# A helical minibinder against a Ceratopteris richardii dirigent protein

The binder covered a surface of β-strands and adjoining loops on a dirigent protein from Ceratopteris richardii. This surface mixed small polar side chains with exposed hydrophobic and charged ones. The 71-residue minibinder had three helices, the first two of which made most of its contacts. Structures and effects on binding all came from prediction, so they are plausible estimates and not measurements.

Target sequence: MAFIVAVVLSGLSETAVSAGSKPRQFKGSRLHYYTQLDVRSPGISTAFLRPINTTLSRNFGAGTLFALNVTKEVASTSKLLGSVRGYTVETSYLGFPDSWLLEVAFVEYDDGKYNGTLQLQGLAQQSLTELAITGGSGSFRGAKGYLVVTQVVDSPLSFNNLITQFNNVQLCPLHNH

Starting binder sequence: MKRKKSWASVLEKLRFLDIKDEYDKRKANGEEISEEDLEFFKHSFEQGKRNFKEYFGEEVSPEEIDELFKM

A model of the two together, with the target as the first chain:
Amino acid sequence: MAFIVAVVLSGLSETAVSAGSKPRQFKGSRLHYYTQLDVRSPGISTAFLRPINTTLSRNFGAGTLFALNVTKEVASTSKLLGSVRGYTVETSYLGFPDSWLLEVAFVEYDDGKYNGTLQLQGLAQQSLTELAITGGSGSFRGAKGYLVVTQVVDSPLSFNNLITQFNNVQLCPLHNH
Amino acid sequence: MKRKKSWASVLEKLRFLDIKDEYDKRKANGEEISEEDLEFFKHSFEQGKRNFKEYFGEEVSPEEIDELFKM
């Protein structure tokens, strides 16, 4: 009993100390990754949100809940770096084509050198591919900036949800001493 | 004519296709669809047809888009 307990506690203490190291602060101005929008498979990638009250509004409160993969390269089989998770909510009464989709999300990112989250918010409009970076955690504590999304792979058939996007993050300089 | 795809158009595409999949699943399972749910599907399918015609109308005919969203 005592030997087994001591060995386990010693091992756990060593692992916990190593795992408790502070994340390395990201000091760069750019970060890029790919998101994989593979939603046609049965699964957990997306779900639609219903309008709050279709009698009072046709589309107010509709949206999409999503959890998508973040990869190092354009191929969906490339190194997994994390996920982008969040939702959109329609804030117009009519919806498309008069859509005003609010997006709130975060990117969970870990490339082995930097790990943490980036907080994303923006208005998803037809003419905009830009989201604000409103904060971050871990390696990205204090982050501010913007993210530009570029479509890289689209379905050759309009009815397929397999889509790959390039995400280019532009960070403002951090205000540190 | 080339359509400009945006983050919004991708999110709308995903949403309308997810709604279609839910409808098709319920029909395939023989599920009864309430009047409230039927109105939701009808409204969503009309919005989906308009969205796809705007973004994919040079790649897919209007008839094919209408068939995709046929109840």

Each mutant was made from the best design so far and compared with it.

## The helix faces and a connecting loop

Glu36→Tyr + Arg50→Ile was predicted to weaken binding. In helix 2, binder Glu36 had grazed the target's Arg50, while the binder's own Arg50 had rested on target Phe96. The mutant could not be placed reliably, so its contacts were unknown. A short, branched isoleucine may have lacked arginine's reach, though either edit could have been responsible.

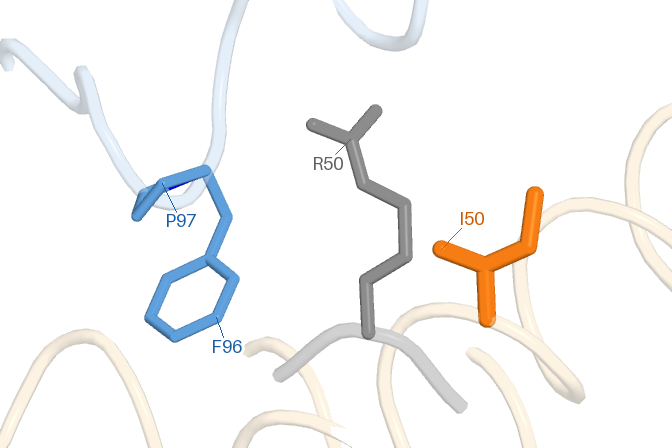
Arg50→Ile near target Phe96 and Pro97, with the old side chain in gray, the new one in orange and target residues in blue. In every panel, a dashed line is a polar contact in that particular model; some don't hold up in repeat predictions, and the text doesn't count them.

With Lys13→His + Arg15→Val, computed binding went down sharply. Binder Lys13 had formed a salt bridge with target Asp154 and leaned on Ile163, and binder Arg15 had lain over target Gly63. No trustworthy pose emerged. Both edits replaced long, positive side chains in helix 1 with shorter, largely neutral ones, plausibly sacrificing reach and charge pairing.

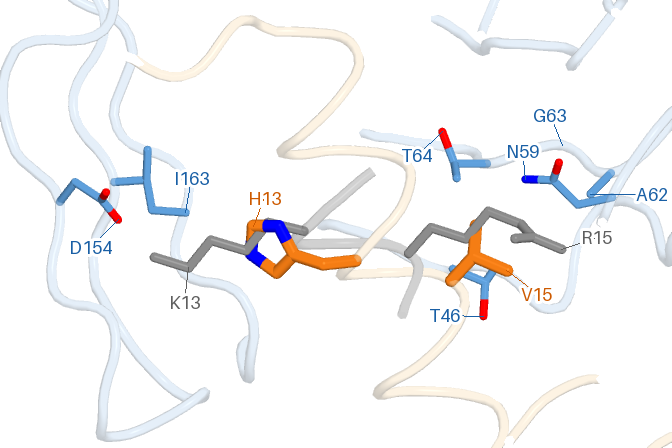
Arg15→Val and Lys13→His, with target residues including Gly63, Asp154 and Ile163.

The modelled interface deteriorated severely with Ala8→Pro + Asp37→Phe. Binder Ala8 had sat against target Ala124 and Gln125, and binder Asp37 had paired with target Arg50. The mutant's position was uncertain, but phenylalanine could not have kept that salt bridge, and proline may have distorted the start of helix 1.

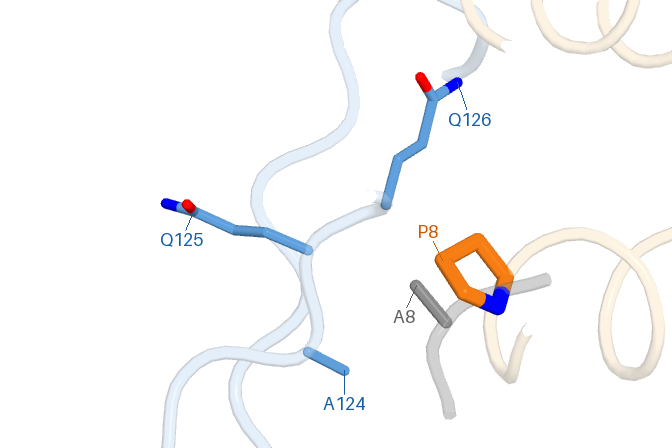
Ala8→Pro laid onto the earlier design's pose, beside target Ala124, Gln125 and Gln126.

Lys13→Ala + Tyr55→Phe lowered computed binding and left no dependable pose. Alanine removed the charge that binder Lys13 had offered target Asp154. Phenylalanine kept the ring that binder Tyr55 had set against target Phe96 and Gln126, but lacked its hydroxyl, the likely source of a hydrogen bond to Gln126. This mutant could not distinguish the two effects.

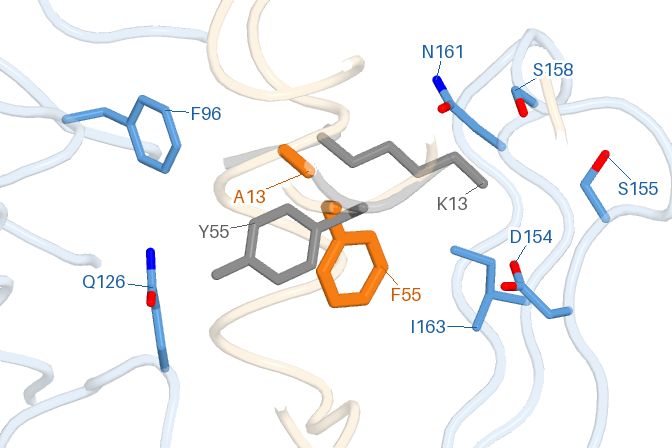
Lys13→Ala and Tyr55→Phe laid onto the earlier design's pose, with target residues including Phe96, Gln126 and Asp154.

Ile19→Val + Glu59→Pro was predicted to weaken binding greatly. Binder Ile19 had touched target Phe48, whereas Glu59, in the loop after helix 2, had no consistent partner. With no settled pose to inspect, the cause remained open. Valine may have fallen short of the ring, or proline may have constrained the loop unfavorably.

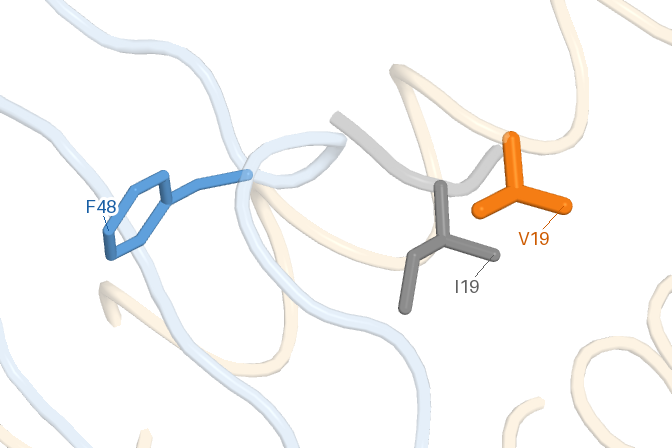
Ile19→Val beside target Phe48.

Computed binding also fell steeply for Leu11→Phe + Tyr55→Lys. Binder Leu11 had rested on target Thr88, and binder Tyr55 on target Phe96 and Gln126. The new arrangement could not be established. A bulkier ring at position 11 might have crowded the target's surface, while lysine at 55 gave up an aromatic face and added a charge.

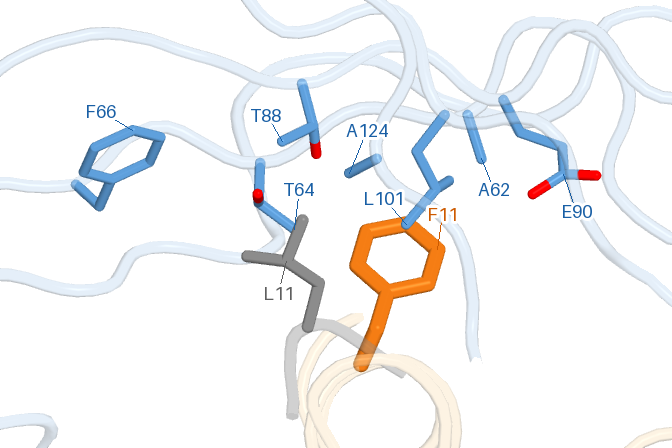
Leu11→Phe among target residues including Thr88, Leu101 and Ala124.

## Helix 1 against the target's strands

Asp18→Ser improved the modelled interface greatly, and the mutant became the best design so far. Binder Asp18 had hydrogen-bonded to target Thr46, whereas serine only brushed Val39, Thr46, Ala47 and Phe48. Elsewhere, binder Ser9 reached target Phe96, Leu14 met Thr46, and Arg15 formed a hydrogen bond with Asn59. Binder Glu12 no longer sat near the like-charged target Glu90, although Lys13 lost contact with target Ile163 and Phe40 with target Pro51.

As a lone edit, the serine could take the credit. A carboxylate is costly to strip of water, and one hydrogen bond may not have repaid that cost beside these partly hydrophobic residues. A smaller, neutral side chain probably let the helix settle more comfortably.

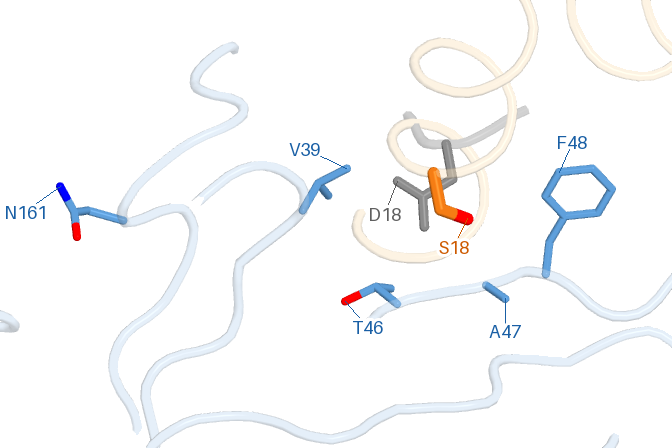
Asp18→Ser with target Val39, Thr46, Ala47, Phe48 and Asn161.

Trp7→Pro + Asn51→His was predicted to strengthen binding further, and both edits were carried forward. Binder Trp7 had lain against target Glu103, Ala124, Thr129 and Val149. Proline kept Val149, added Thr150 and Gln151, and made a backbone hydrogen bond to Gln165, while neighboring binder Ala8 came against target Ala124. Binder His51 touched target Phe96, as asparagine had. Binder Leu11 and Phe52 lost contact with target Leu101 and Leu157, respectively.

Proline often suits the first position of a helix, where no backbone NH is needed for helical hydrogen bonding. That may have helped here, although neither edit was tested alone.

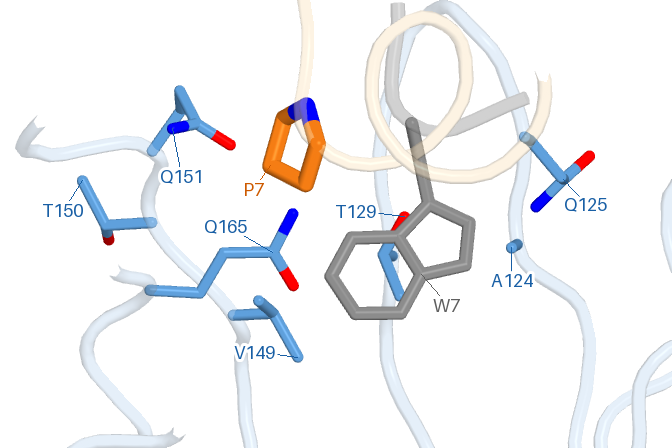
Trp7→Pro with target residues including Val149, Thr150, Gln151 and Gln165.

## Around the target's Asp154 and Leu157

Computed binding dropped sharply with Lys5→Leu + His51→Ile. Leucine still touched target Asp154 but could not reproduce the salt bridge from binder Lys5. Isoleucine at binder position 51 remained against target Phe96. New contacts from binder Leu11, Arg15 and Phe52 did not compensate. The lost charge pair was the most visible explanation, though removing histidine may also have mattered.

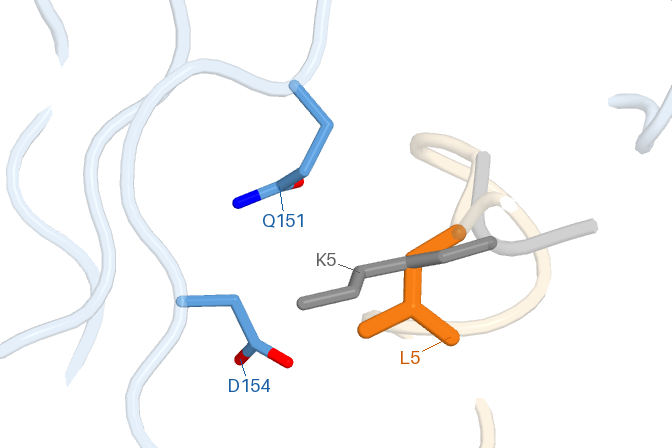
Lys5→Leu beside target Gln151 and Asp154.

On its own, Val60→Ile made the modelled interface deteriorate. Binder Val60, in the loop before helix 3, had nestled against target Pro156 and Leu157, but isoleucine kept only Leu157. The extra carbon apparently fitted this spot less well, so a more hydrophobic side chain brought no advantage.

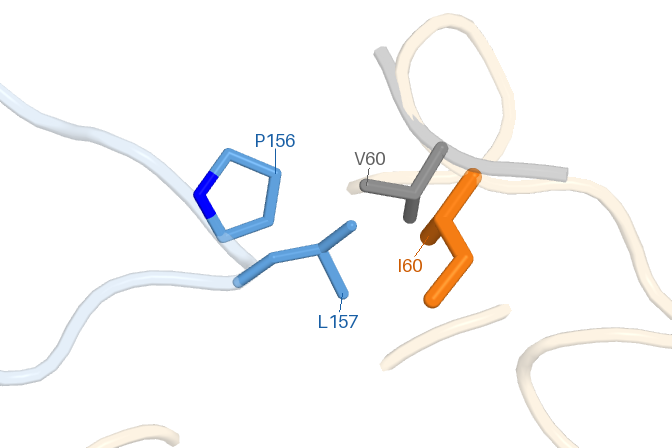
Val60→Ile beside target Pro156 and Leu157.

Arg15→Lys + Glu64→Ser was predicted to weaken binding substantially. Lysine lay over target Gly63 just as binder Arg15 had, while serine in helix 3 barely reached target Leu157, against which binder Glu64 had rested. Binder Phe56 picked up Leu157, but Pro7 left target Val149, Ala8 left Ala124, and Gln47 lost a hydrogen bond to Asn59. These scattered changes suggested a shift of the whole binder, which could not be assigned to either edit.

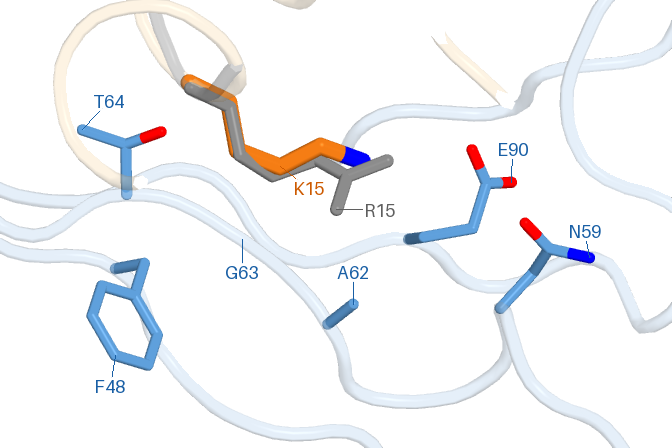
Arg15→Lys with target residues including Asn59, Ala62, Gly63 and Thr64.

## Beside the target's Arg50 and Phe159

Phe40→Asp sent computed binding far down. Binder Phe40 had rested on target Phe48 and Arg50, and aspartate exchanged that packing for a salt bridge to Arg50. Binder Ile19 and Glu22 also left target Phe48 and Arg15 left Gly63, while Leu11 and Leu17 gained contacts. An exposed charge pair was probably a poor substitute for a broad ring, especially with binder Asp37 already placed to pair with that arginine.

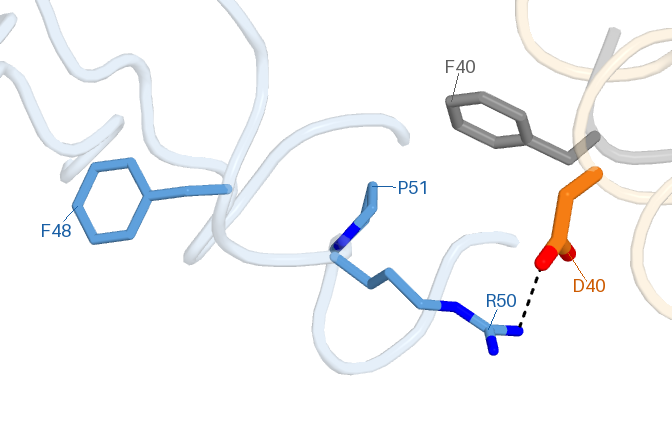
Phe40→Asp beside target Phe48, Arg50 and Pro51.

The modelled interface deteriorated heavily with Leu17→Met + Lys20→Glu. Binder Leu17 and Lys20, a helical turn apart, had both pressed on target Phe159. The mutant gave no reliable pose. Flexible methionine may have held the ring less snugly, and glutamate shortened the hydrocarbon stem at position 20 while reversing its charge.

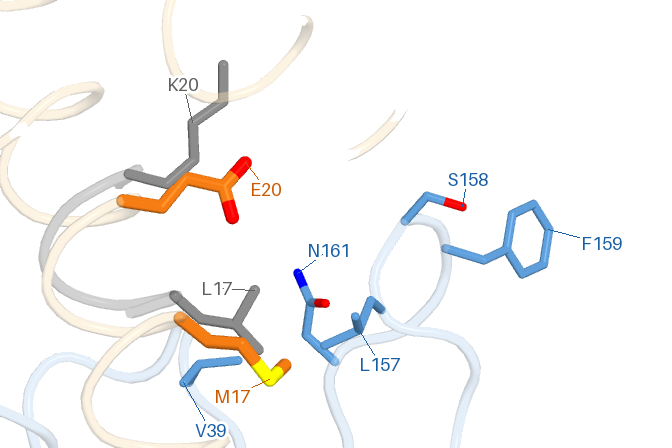
Leu17→Met and Lys20→Glu with target residues including Val39, Leu157 and Phe159.

With Phe40→Tyr + Tyr55→Phe, computed binding went up, and this mutant became the best design so far. The ring at binder position 40 stayed on target Arg50 and moved from Phe48 to Pro51. The ring at 55 moved from target Phe96 to Gln126. In helix 1, binder Arg15 reached target Ala47, while Ser18 settled on Thr46 and hydrogen-bonded to the Ala47 backbone.

Binder Ile19 and Glu22 again left target Phe48, and Arg15 left Gly63, so those losses alone could not explain the Phe40→Asp result. Keeping a ring at position 40 seemed more important. Tyr55→Phe had earlier accompanied a decline, but with a different partner edit and background, so its own effect remained unresolved.

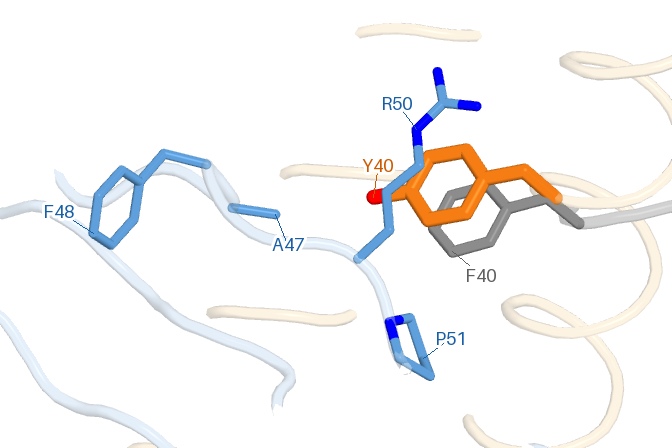
Phe40→Tyr beside target Ala47, Phe48, Arg50 and Pro51.

## Near the target's Gln151 and Pro97

Val10→His + Arg50→Trp was predicted to weaken binding. Binder Val10 had touched target Gln151, whereas histidine hydrogen-bonded to Gln151 and Asp154 and reached Ile163. Binder Arg50 had lain against the like-charged target Arg58, and tryptophan instead met Phe96 and Pro97. Both changes looked attractive locally, so those contacts did not explain the decline. Elsewhere, binder Arg15 lost target Ala47 and its hydrogen bond to Asn59, which may have outweighed the gains.

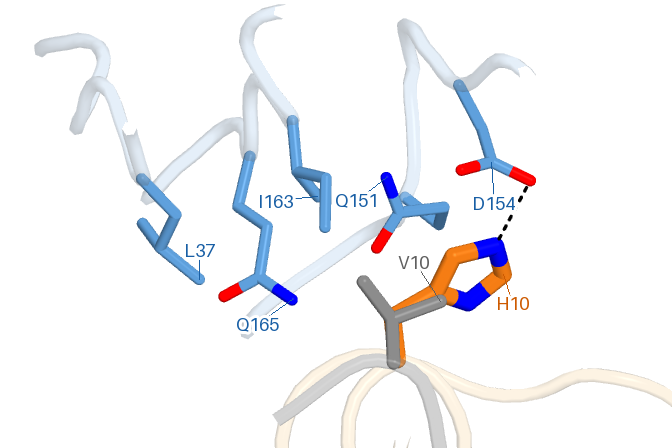
Val10→His with target residues including Gln151, Asp154 and Ile163.

## What the target wants from a binder

The best design overall carried Trp7→Pro + Asp18→Ser + Phe40→Tyr + Asn51→His + Tyr55→Phe. Its modelled interface was much improved over the start and was predicted with confidence.

Final binder sequence: MKRKKSPASVLEKLRFLSIKDEYDKRKANGEEISEEDLEYFKHSFEQGKRHFKEFFGEEVSPEEIDELFKM

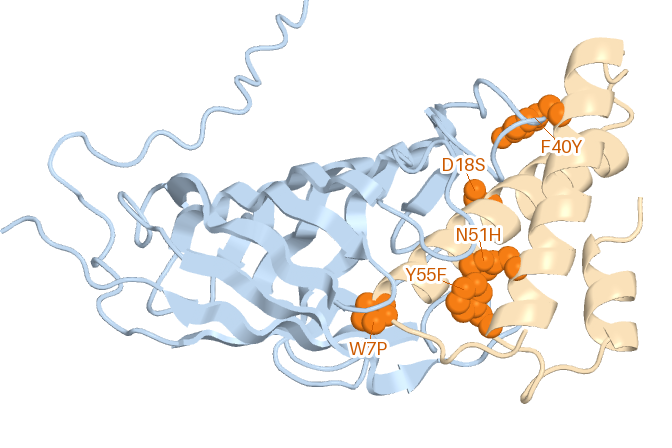
The whole final complex, with the target in pale blue, the binder in pale orange and side chains that differ from the start as orange spheres.

Single edits gave the clearest guidance. The predictions favored a small, neutral serine at binder position 18 against target Thr46 and Ala47, an aromatic ring at 40 against target Arg50, and compact valine at 60 against target Pro156 and Leu157.

Paired edits gave more tentative support to proline at binder position 7 and alanine at 8, over the target's Val149 and Ala124. They also favored keeping binder Lys5 and Lys13 for target Asp154, Arg15 for Ala47 and Asn59, Asp37 for Arg50, and Leu17 and Lys20 for Phe159.

The predictions argued against aspartate at binder position 18 or 40, extra bulk at 60 and, less certainly, removing the positive charges facing target Asp154. An added hydrogen bond or salt bridge did not guarantee stronger computed binding, and this surface appeared to favor side chains that let the helices sit well as a whole.